Side-chain replacements in an antibody Fv against a YgiT-type zinc finger

A glutamate on a strand of the YgiT-type zinc finger, just ahead of a proline, gave this site its character by placing a negative charge beside a small nonpolar ring. The binder was an antibody Fv. All structures and changes in binding described here were computed, and none was measured.

Target sequence: MGRGFVEEEIMRCLICKRGSTEPGTTTVTLERDGLIMVIKGVPAQVCENCAEAYVDEKVASELLTSAEAAAKSGAKVEIREYVTA

Starting Fv: VH: EVQLLESGGGLVQPGGSLRLSCAASGFDFEDYAMSWVRQAPGKGLEWVSSIFAGNNPTYYADSVKGRFTISRDNSKNTLYLQMNSLRAEDTAVYYCARLNVRPDGGPYGQQVWGQGTTVTVSS VL: QAVLTQPASLSASPGASASLTCTLRSGISVGYFVIYWYQQKPGSPPQYLLRYYSDSFKQQGSGVPSRFSGSKDASANAGILLISGLQSEDEADYYCMIIYDILAVFGGGTKLTVL

Here is the predicted structure of the unmutated complex.
Amino acid sequence: MGRGFVEEEIMRCLICKRGSTEPGTTTVTLERDGLIMVIKGVPAQVCENCAEAYVDEKVASELLTSAEAAAKSGAKVEIREYVTA
Amino acid sequence: EVQLLESGGGLVQPGGSLRLSCAASGFDFEDYAMSWVRQAPGKGLEWVSSIFAGNNPTYYADSVKGRFTISRDNSKNTLYLQMNSLRAEDTAVYYCARLNVRPDGGPYGQQVWGQGTTVTVSS
Amino acid sequence: QAVLTQPASLSASPGASASLTCTLRSGISVGYFVIYWYQQKPGSPPQYLLRYYSDSFKQQGSGVPSRFSGSKDASANAGILLISGLQSEDEADYYCMIIYDILAVFGGGTKLTVL
């Protein structure tokens, strides 16, 4: 899900290798124990050329924890916006 | 030196089709995402569609999904917008734009907008 | 629920400052976005002014005077375009924009009048 790269590598896109990233958001989809969770507006570095998104490990861990809690509650499909800090 | 020039606008009846073109020069066209932004008479700016570099993924505003198709020909440095099933509310000036910037701020790090081409959808 | 809200109009005197706001809807934090600003004069295409994410991540458009600057007001959940030393040529429409999950979203625009 998240890609744990050093900051300098994230600033240059690792996929297209021509663009730079900028702060922005992406939609993340997680699957956990039968749950499908779609989280919109997740903070990420987003390549302005090819749209590849790089989610920080701390944010990715927060999303996984949320998905785990939702799966334990018996949810099967959830669509959310990322909650601001 | 960086330039974008739109063409292909005109008067069309509802249900008709038009194809807009945008000729790009002065930069490495294939390395940039490209966008169409429109402005209805007396109204604000509305993003219509973008096509990104690489595998050329495309994205559309809900108002045009299924009717408009963005494409590019990197060998001709040209961006296209195929507009089908046109409606009166599609009447607007359509701008071709390179909306992304590069962080270094050099001559390639600035946004570029064309002068626009007018589409009028009227019976 | 519009994603970005701008006041429809604003007036200010020559030589004064104008503070143009771009408010994100509830549930979307201004802190995660680069706020792009554009000026548009009648009969002309929009012109890129600047973008602002933070003091360490911002960019002035080519040829844009330094009296135009960007900032954010976190308590108001808003991006801000400050125009100081207002001149008559600053009379124009001003748009903000963010990129939300790849989709570009424009505000409705503010008409700035310099009286």

Binder residues carry H: or L: for the heavy or light chain, target residues have no prefix, and numbering is sequential along each chain. At the start, the light chain covered that glutamate and proline, E22 and P23, along with T25 to T27, G41, P43 and the region around E81. The heavy chain faced R18, S20 and the stretch from E48 to A51. Each variant was made from, and compared with, the best design up to that point, called the template.

Relative to the template, H:N100I in CDR-H3 seemed to disfavor complex formation in the prediction. The asparagine had lain against E48 and hydrogen-bonded to its backbone, a bond that an isoleucine side chain cannot make. That loss may have been the cause, but the variant could not be placed reliably on the target, so its contacts remained unknown.

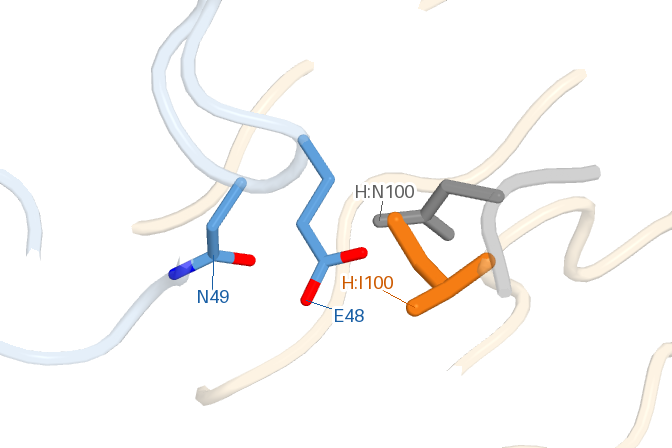
H:N100I near E48 and N49, with the old side chain in gray, the new one in orange and target residues in blue. Here and below, any dashes link polar atoms that lie close in one sampled model; the description keeps to bonds found in a majority of the models.

The predicted consequence of L:R51I, in the framework, was preserved binding. The arginine had formed a salt bridge with E22, whereas isoleucine made no lasting contact, and H:P103 also came away from S20. The salt bridge apparently contributed little on balance, as can happen when pairing two charges only just repays the cost of removing their water. The template stayed unchanged.

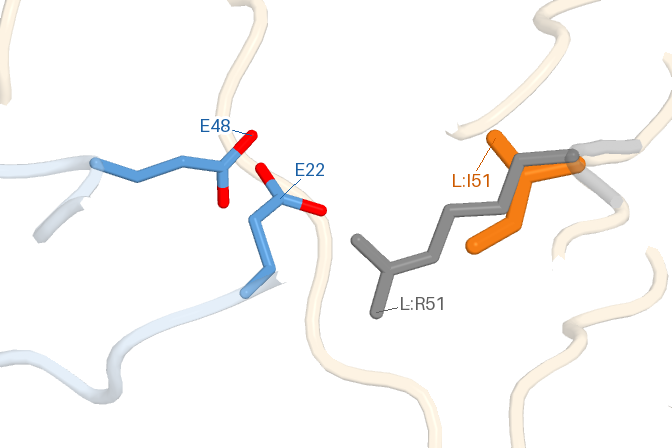
L:R51I with target residues E22 and E48.

The H:P103R replacement in CDR-H3 was about neutral for predicted affinity. Proline had rested on S20, while the longer arginine lay against I10 and formed no salt bridge. One modest contact seems to have been traded for another, and the proline was retained.

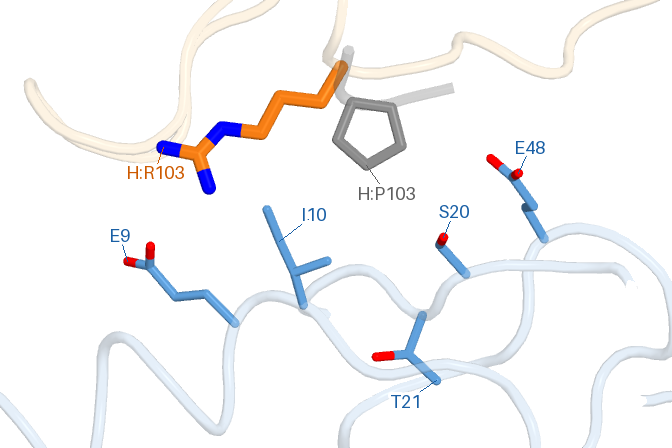
H:P103R with target residues including I10, S20 and E48.

In the model, H:E30R in CDR-H1 seemed to leave complex formation unaffected. Reversing the charge removed a salt bridge to R18, and the arginine found no steady partner. This suggested that the pair was dispensable, perhaps because neighboring H:D31 still engaged R18. The replacement was not carried forward.

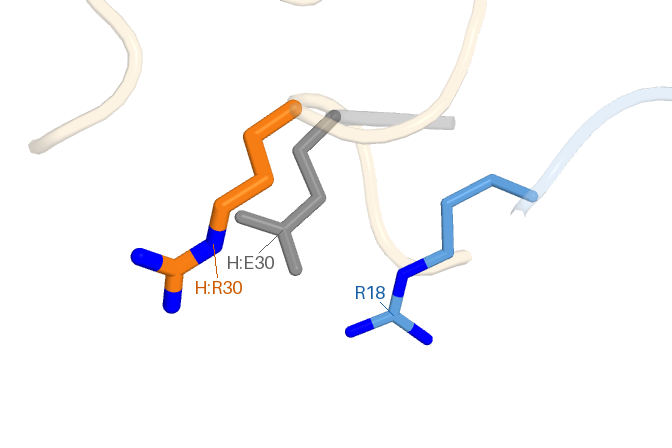
H:E30R beside target residue R18.

For L:F57M in CDR-L2, the computed consequence was greatly weakened binding. The phenylalanine ring had covered E22 and P23. Methionine is also hydrophobic, but it is flexible and lacks the flat face that stacks well on proline. No trustworthy bound arrangement emerged, so the need for a ring was only an inference.

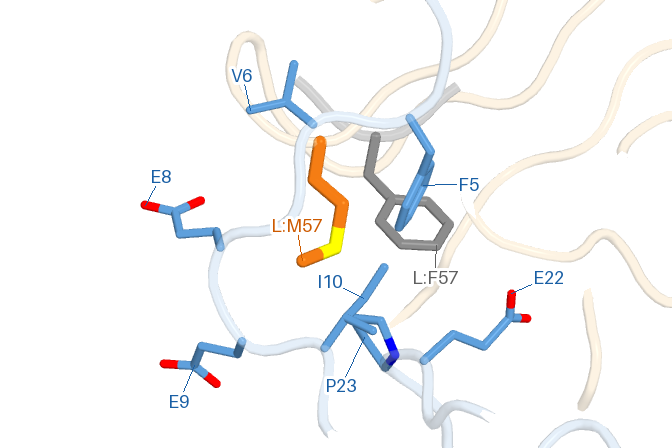
L:F57M with target residues including E9, I10, E22 and P23.

The L:Y100H replacement in CDR-L3 reduced predicted affinity. Tyrosine had done two jobs, lying against G41 and hydrogen-bonding to E81. The shorter histidine may have been unable to span both, although the modelled complex was too uncertain to show this.

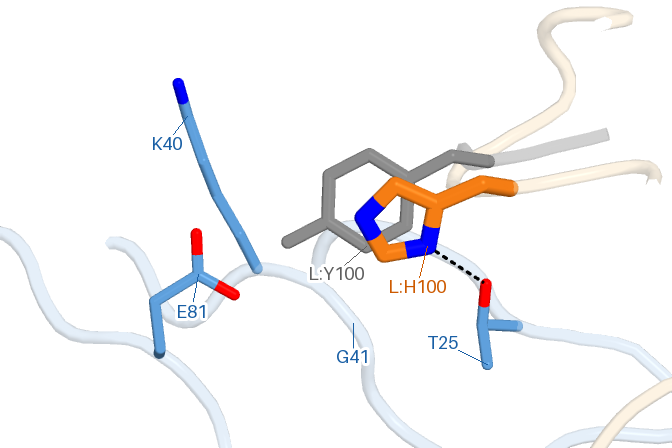
L:Y100H with target residues T25, K40, G41 and E81.

Compared with the template, L:Y53V in CDR-L2 was predicted to disfavor complex formation strongly. Like L:F57, this tyrosine had leaned on P23. A small, branched valine offers much less reach and surface, and plausibly left the proline poorly covered. The variant's position on the target was too doubtful to interpret.

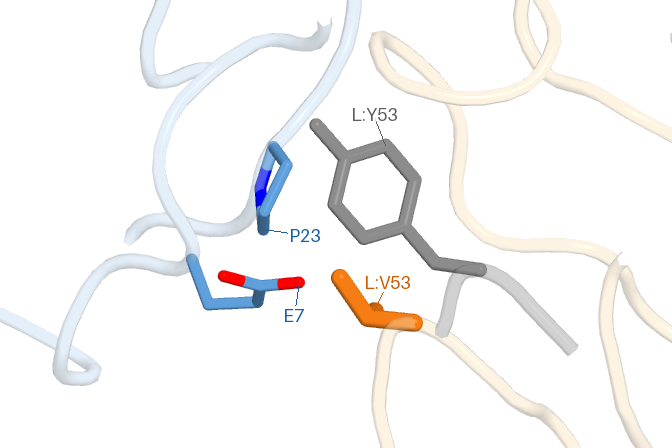
L:Y53V with target residues E7 and P23.

The expected result of L:F57K was much weaker binding. Lysine might in principle have paired with E22 or another nearby glutamate, but no dependable complex was obtained. With both a hydrophobic and a charged chain faring badly here, the likeliest reading was that E22 and P23 favored the shape of the aromatic ring. The starting design remained the template.

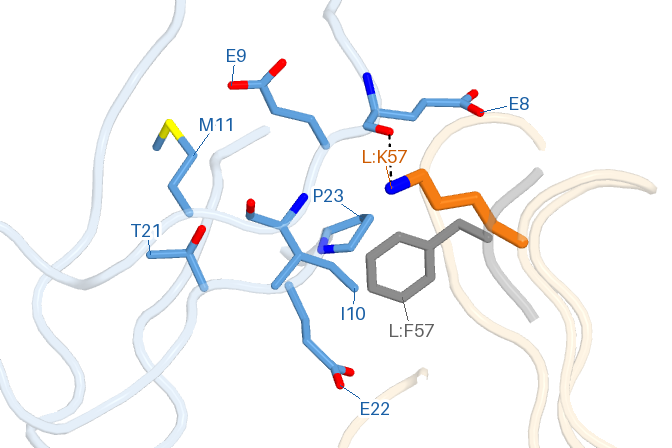
L:F57K with target residues including E8, E9, E22 and P23.

The L:I99K replacement in CDR-L3 enhanced predicted affinity and was carried forward. Isoleucine had only grazed E22 and T25, while lysine formed a salt bridge with E22, and L:Y36 now packed against that glutamate too. Meeting the carboxylate with a long, positive side chain apparently outweighed the losses elsewhere: the hydrogen bond from H:N100 to the E48 backbone, and the contacts of H:P103 with S20 and L:Y32 with Y82.

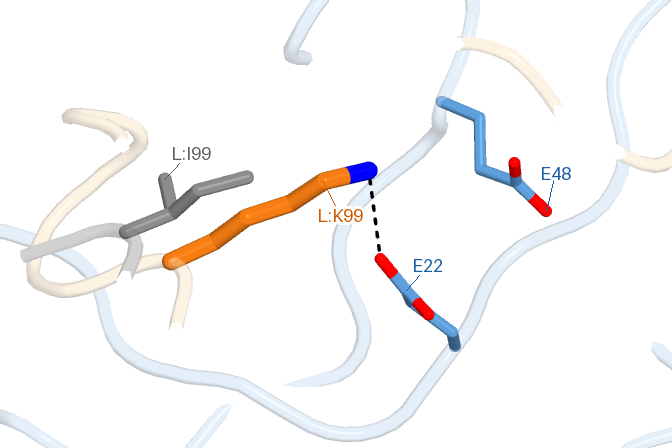
L:I99K with target residues E22 and E48.

Against this new template, L:Y53I seemed to disfavor the modelled complex. Isoleucine kept the contact with P23 and added E7, while H:F52 gained a contact with E48, so the contacts alone did not explain the decline. Together with the valine result, it suggested that a branched aliphatic group was a poor substitute for a ring over the proline. Tyrosine stayed.

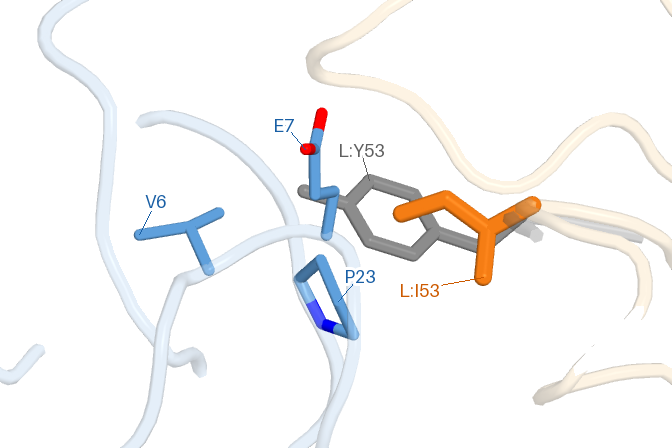
L:Y53I with target residues V6, E7 and P23.

The predicted consequence of H:R102G in CDR-H3 was strengthened binding, and it joined L:I99K in the template. The arginine had hydrogen-bonded to the R18 backbone in the starting design, but by now it merely brushed E48. Glycine bonded to E48 through its own backbone, H:N100 recovered its bond to the E48 backbone, and H:F52 settled against the same residue, though L:R51 lost a salt bridge to it. Removing a bulky, underused side chain may have let the loop fit more closely around this glutamate.

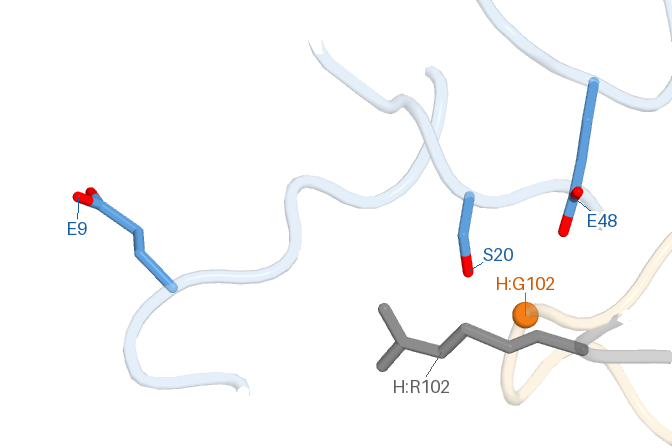
H:R102G with target residues E9, S20 and E48.

The L:Y32F replacement in CDR-L1 was essentially neutral for computed affinity. Phenylalanine kept the tyrosine's contacts with P43 and T84 and also touched Y82. The ring therefore seemed to do the work, with little help from the hydroxyl. The template kept its tyrosine.

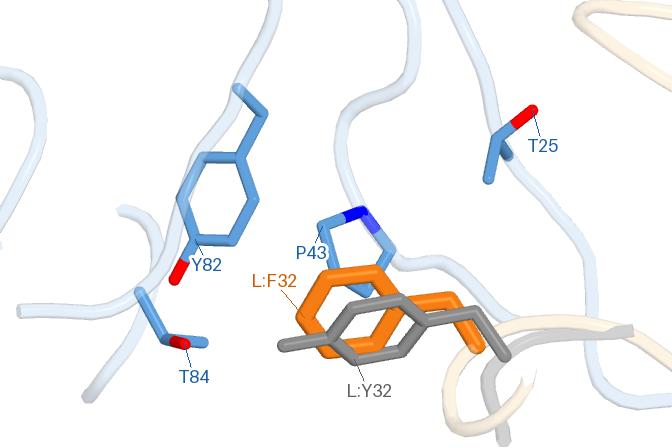
L:Y32F with target residues T25, P43, Y82 and T84.

Relative to the template, L:Y100Q was predicted to disfavor complex formation. Glutamine held neither the packing against G41 nor the hydrogen bond to E81. The salt bridge from L:R25 to E81 and the bond from H:N100 to the E48 backbone also disappeared, and a new backbone hydrogen bond from H:A33 to N49 evidently did not compensate. A polar tip without the ring seemed insufficient, and the variant was set aside.

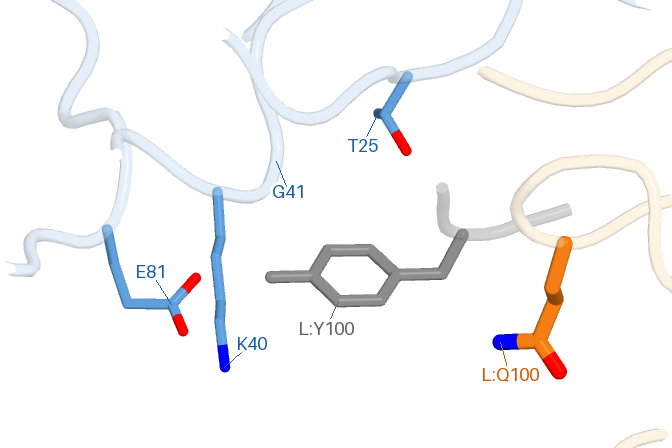
L:Y100Q with target residues T25, K40, G41 and E81.

The computed effect of L:F33L in CDR-L1 was stronger binding, and this variant became the template. Phenylalanine had sat against T25, whereas leucine sat against G24. Glycine leaves the strand's backbone exposed, and the smaller leucine may have fitted that surface better. The contacts offered only a partial explanation, since H:N100 lost its bond to the E48 backbone and L:Y32 lost touch with T84.

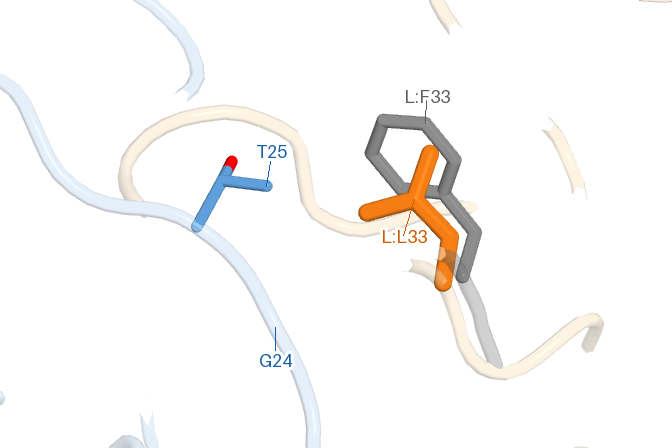
L:F33L with target residues G24 and T25.

The L:Y100R replacement lowered predicted affinity and was not kept. Arginine formed a salt bridge with E81, but the packing against G41 was lost, as was the bridge from L:R25 to E81. L:Y32 regained T84, and L:D101 added a hydrogen bond between its backbone and that of T25. In effect, one arginine seems to have displaced another at E81, at the price of the tyrosine ring.

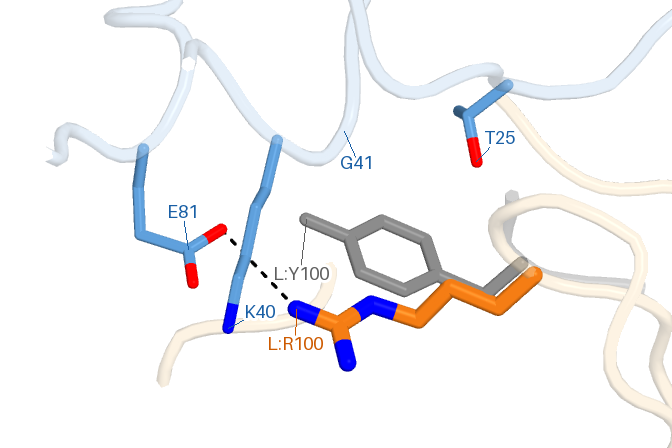
L:Y100R with target residues T25, K40, G41 and E81.

In the prediction, L:I102L in CDR-L3 seemed to leave complex formation much as it was. Both isomers rested against A51, suggesting that this small hydrophobic contact was indifferent to where the side chain branched. Isoleucine was retained.

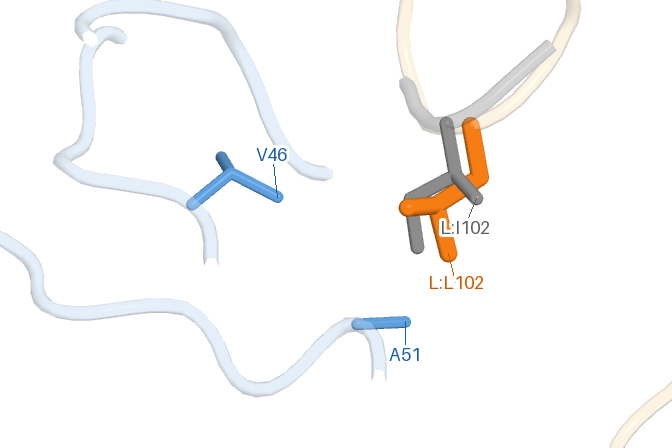
L:I102L with target residues V46 and A51.

The best design overall carried H:R102G/L:F33L/L:I99K. It was predicted to bind far better than the starting Fv, and its interface was modelled with confidence.

Final Fv: VH: EVQLLESGGGLVQPGGSLRLSCAASGFDFEDYAMSWVRQAPGKGLEWVSSIFAGNNPTYYADSVKGRFTISRDNSKNTLYLQMNSLRAEDTAVYYCARLNVGPDGGPYGQQVWGQGTTVTVSS VL: QAVLTQPASLSASPGASASLTCTLRSGISVGYLVIYWYQQKPGSPPQYLLRYYSDSFKQQGSGVPSRFSGSKDASANAGILLISGLQSEDEADYYCMIKYDILAVFGGGTKLTVL

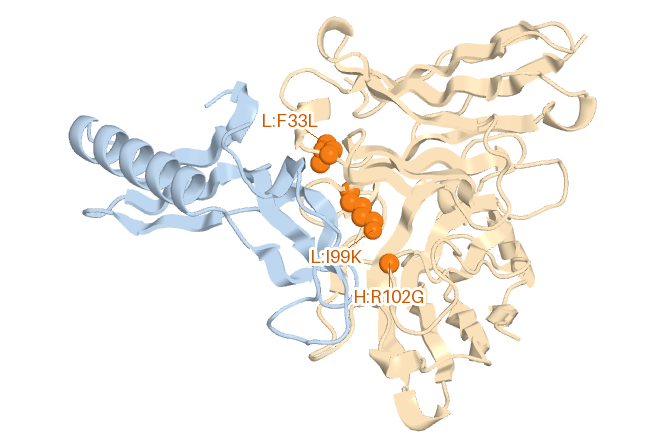
The whole final complex, with the target in pale blue, the binder in pale orange and the side chains that differ from the start as orange spheres.

Taken together, the predictions favored a binder built around E22 and P23. The proline was best covered by aromatic rings at L:53 and L:57, and the glutamate was best met by lysine at L:99, alongside the hydrogen bond from L:Y36. At L:100, tyrosine was preferred to histidine, glutamine and arginine, probably because it could lie against G41 while bonding to E81. Leucine was preferred to phenylalanine at L:33, beside G24. Around E48, the models favored asparagine over isoleucine at H:100 and glycine over arginine at H:102, with the CDR-H3 backbone supplying hydrogen bonds. The contacts of L:D101 with T25 to T27, H:D31 with R18 and H:F52 with N49 to A51 appeared in both the starting and final designs, but their importance was not tested.

The predictions argued most strongly against exchanging the rings over P23 for flexible or branched side chains. They also gave no general reward for positive charge near this acidic surface, since new arginines at H:30, H:103 and L:100 brought no gain. The replacements tried at H:30, H:103, L:32, L:51 and L:102 made little difference to predicted binding, which marked those positions as the likeliest to tolerate variation.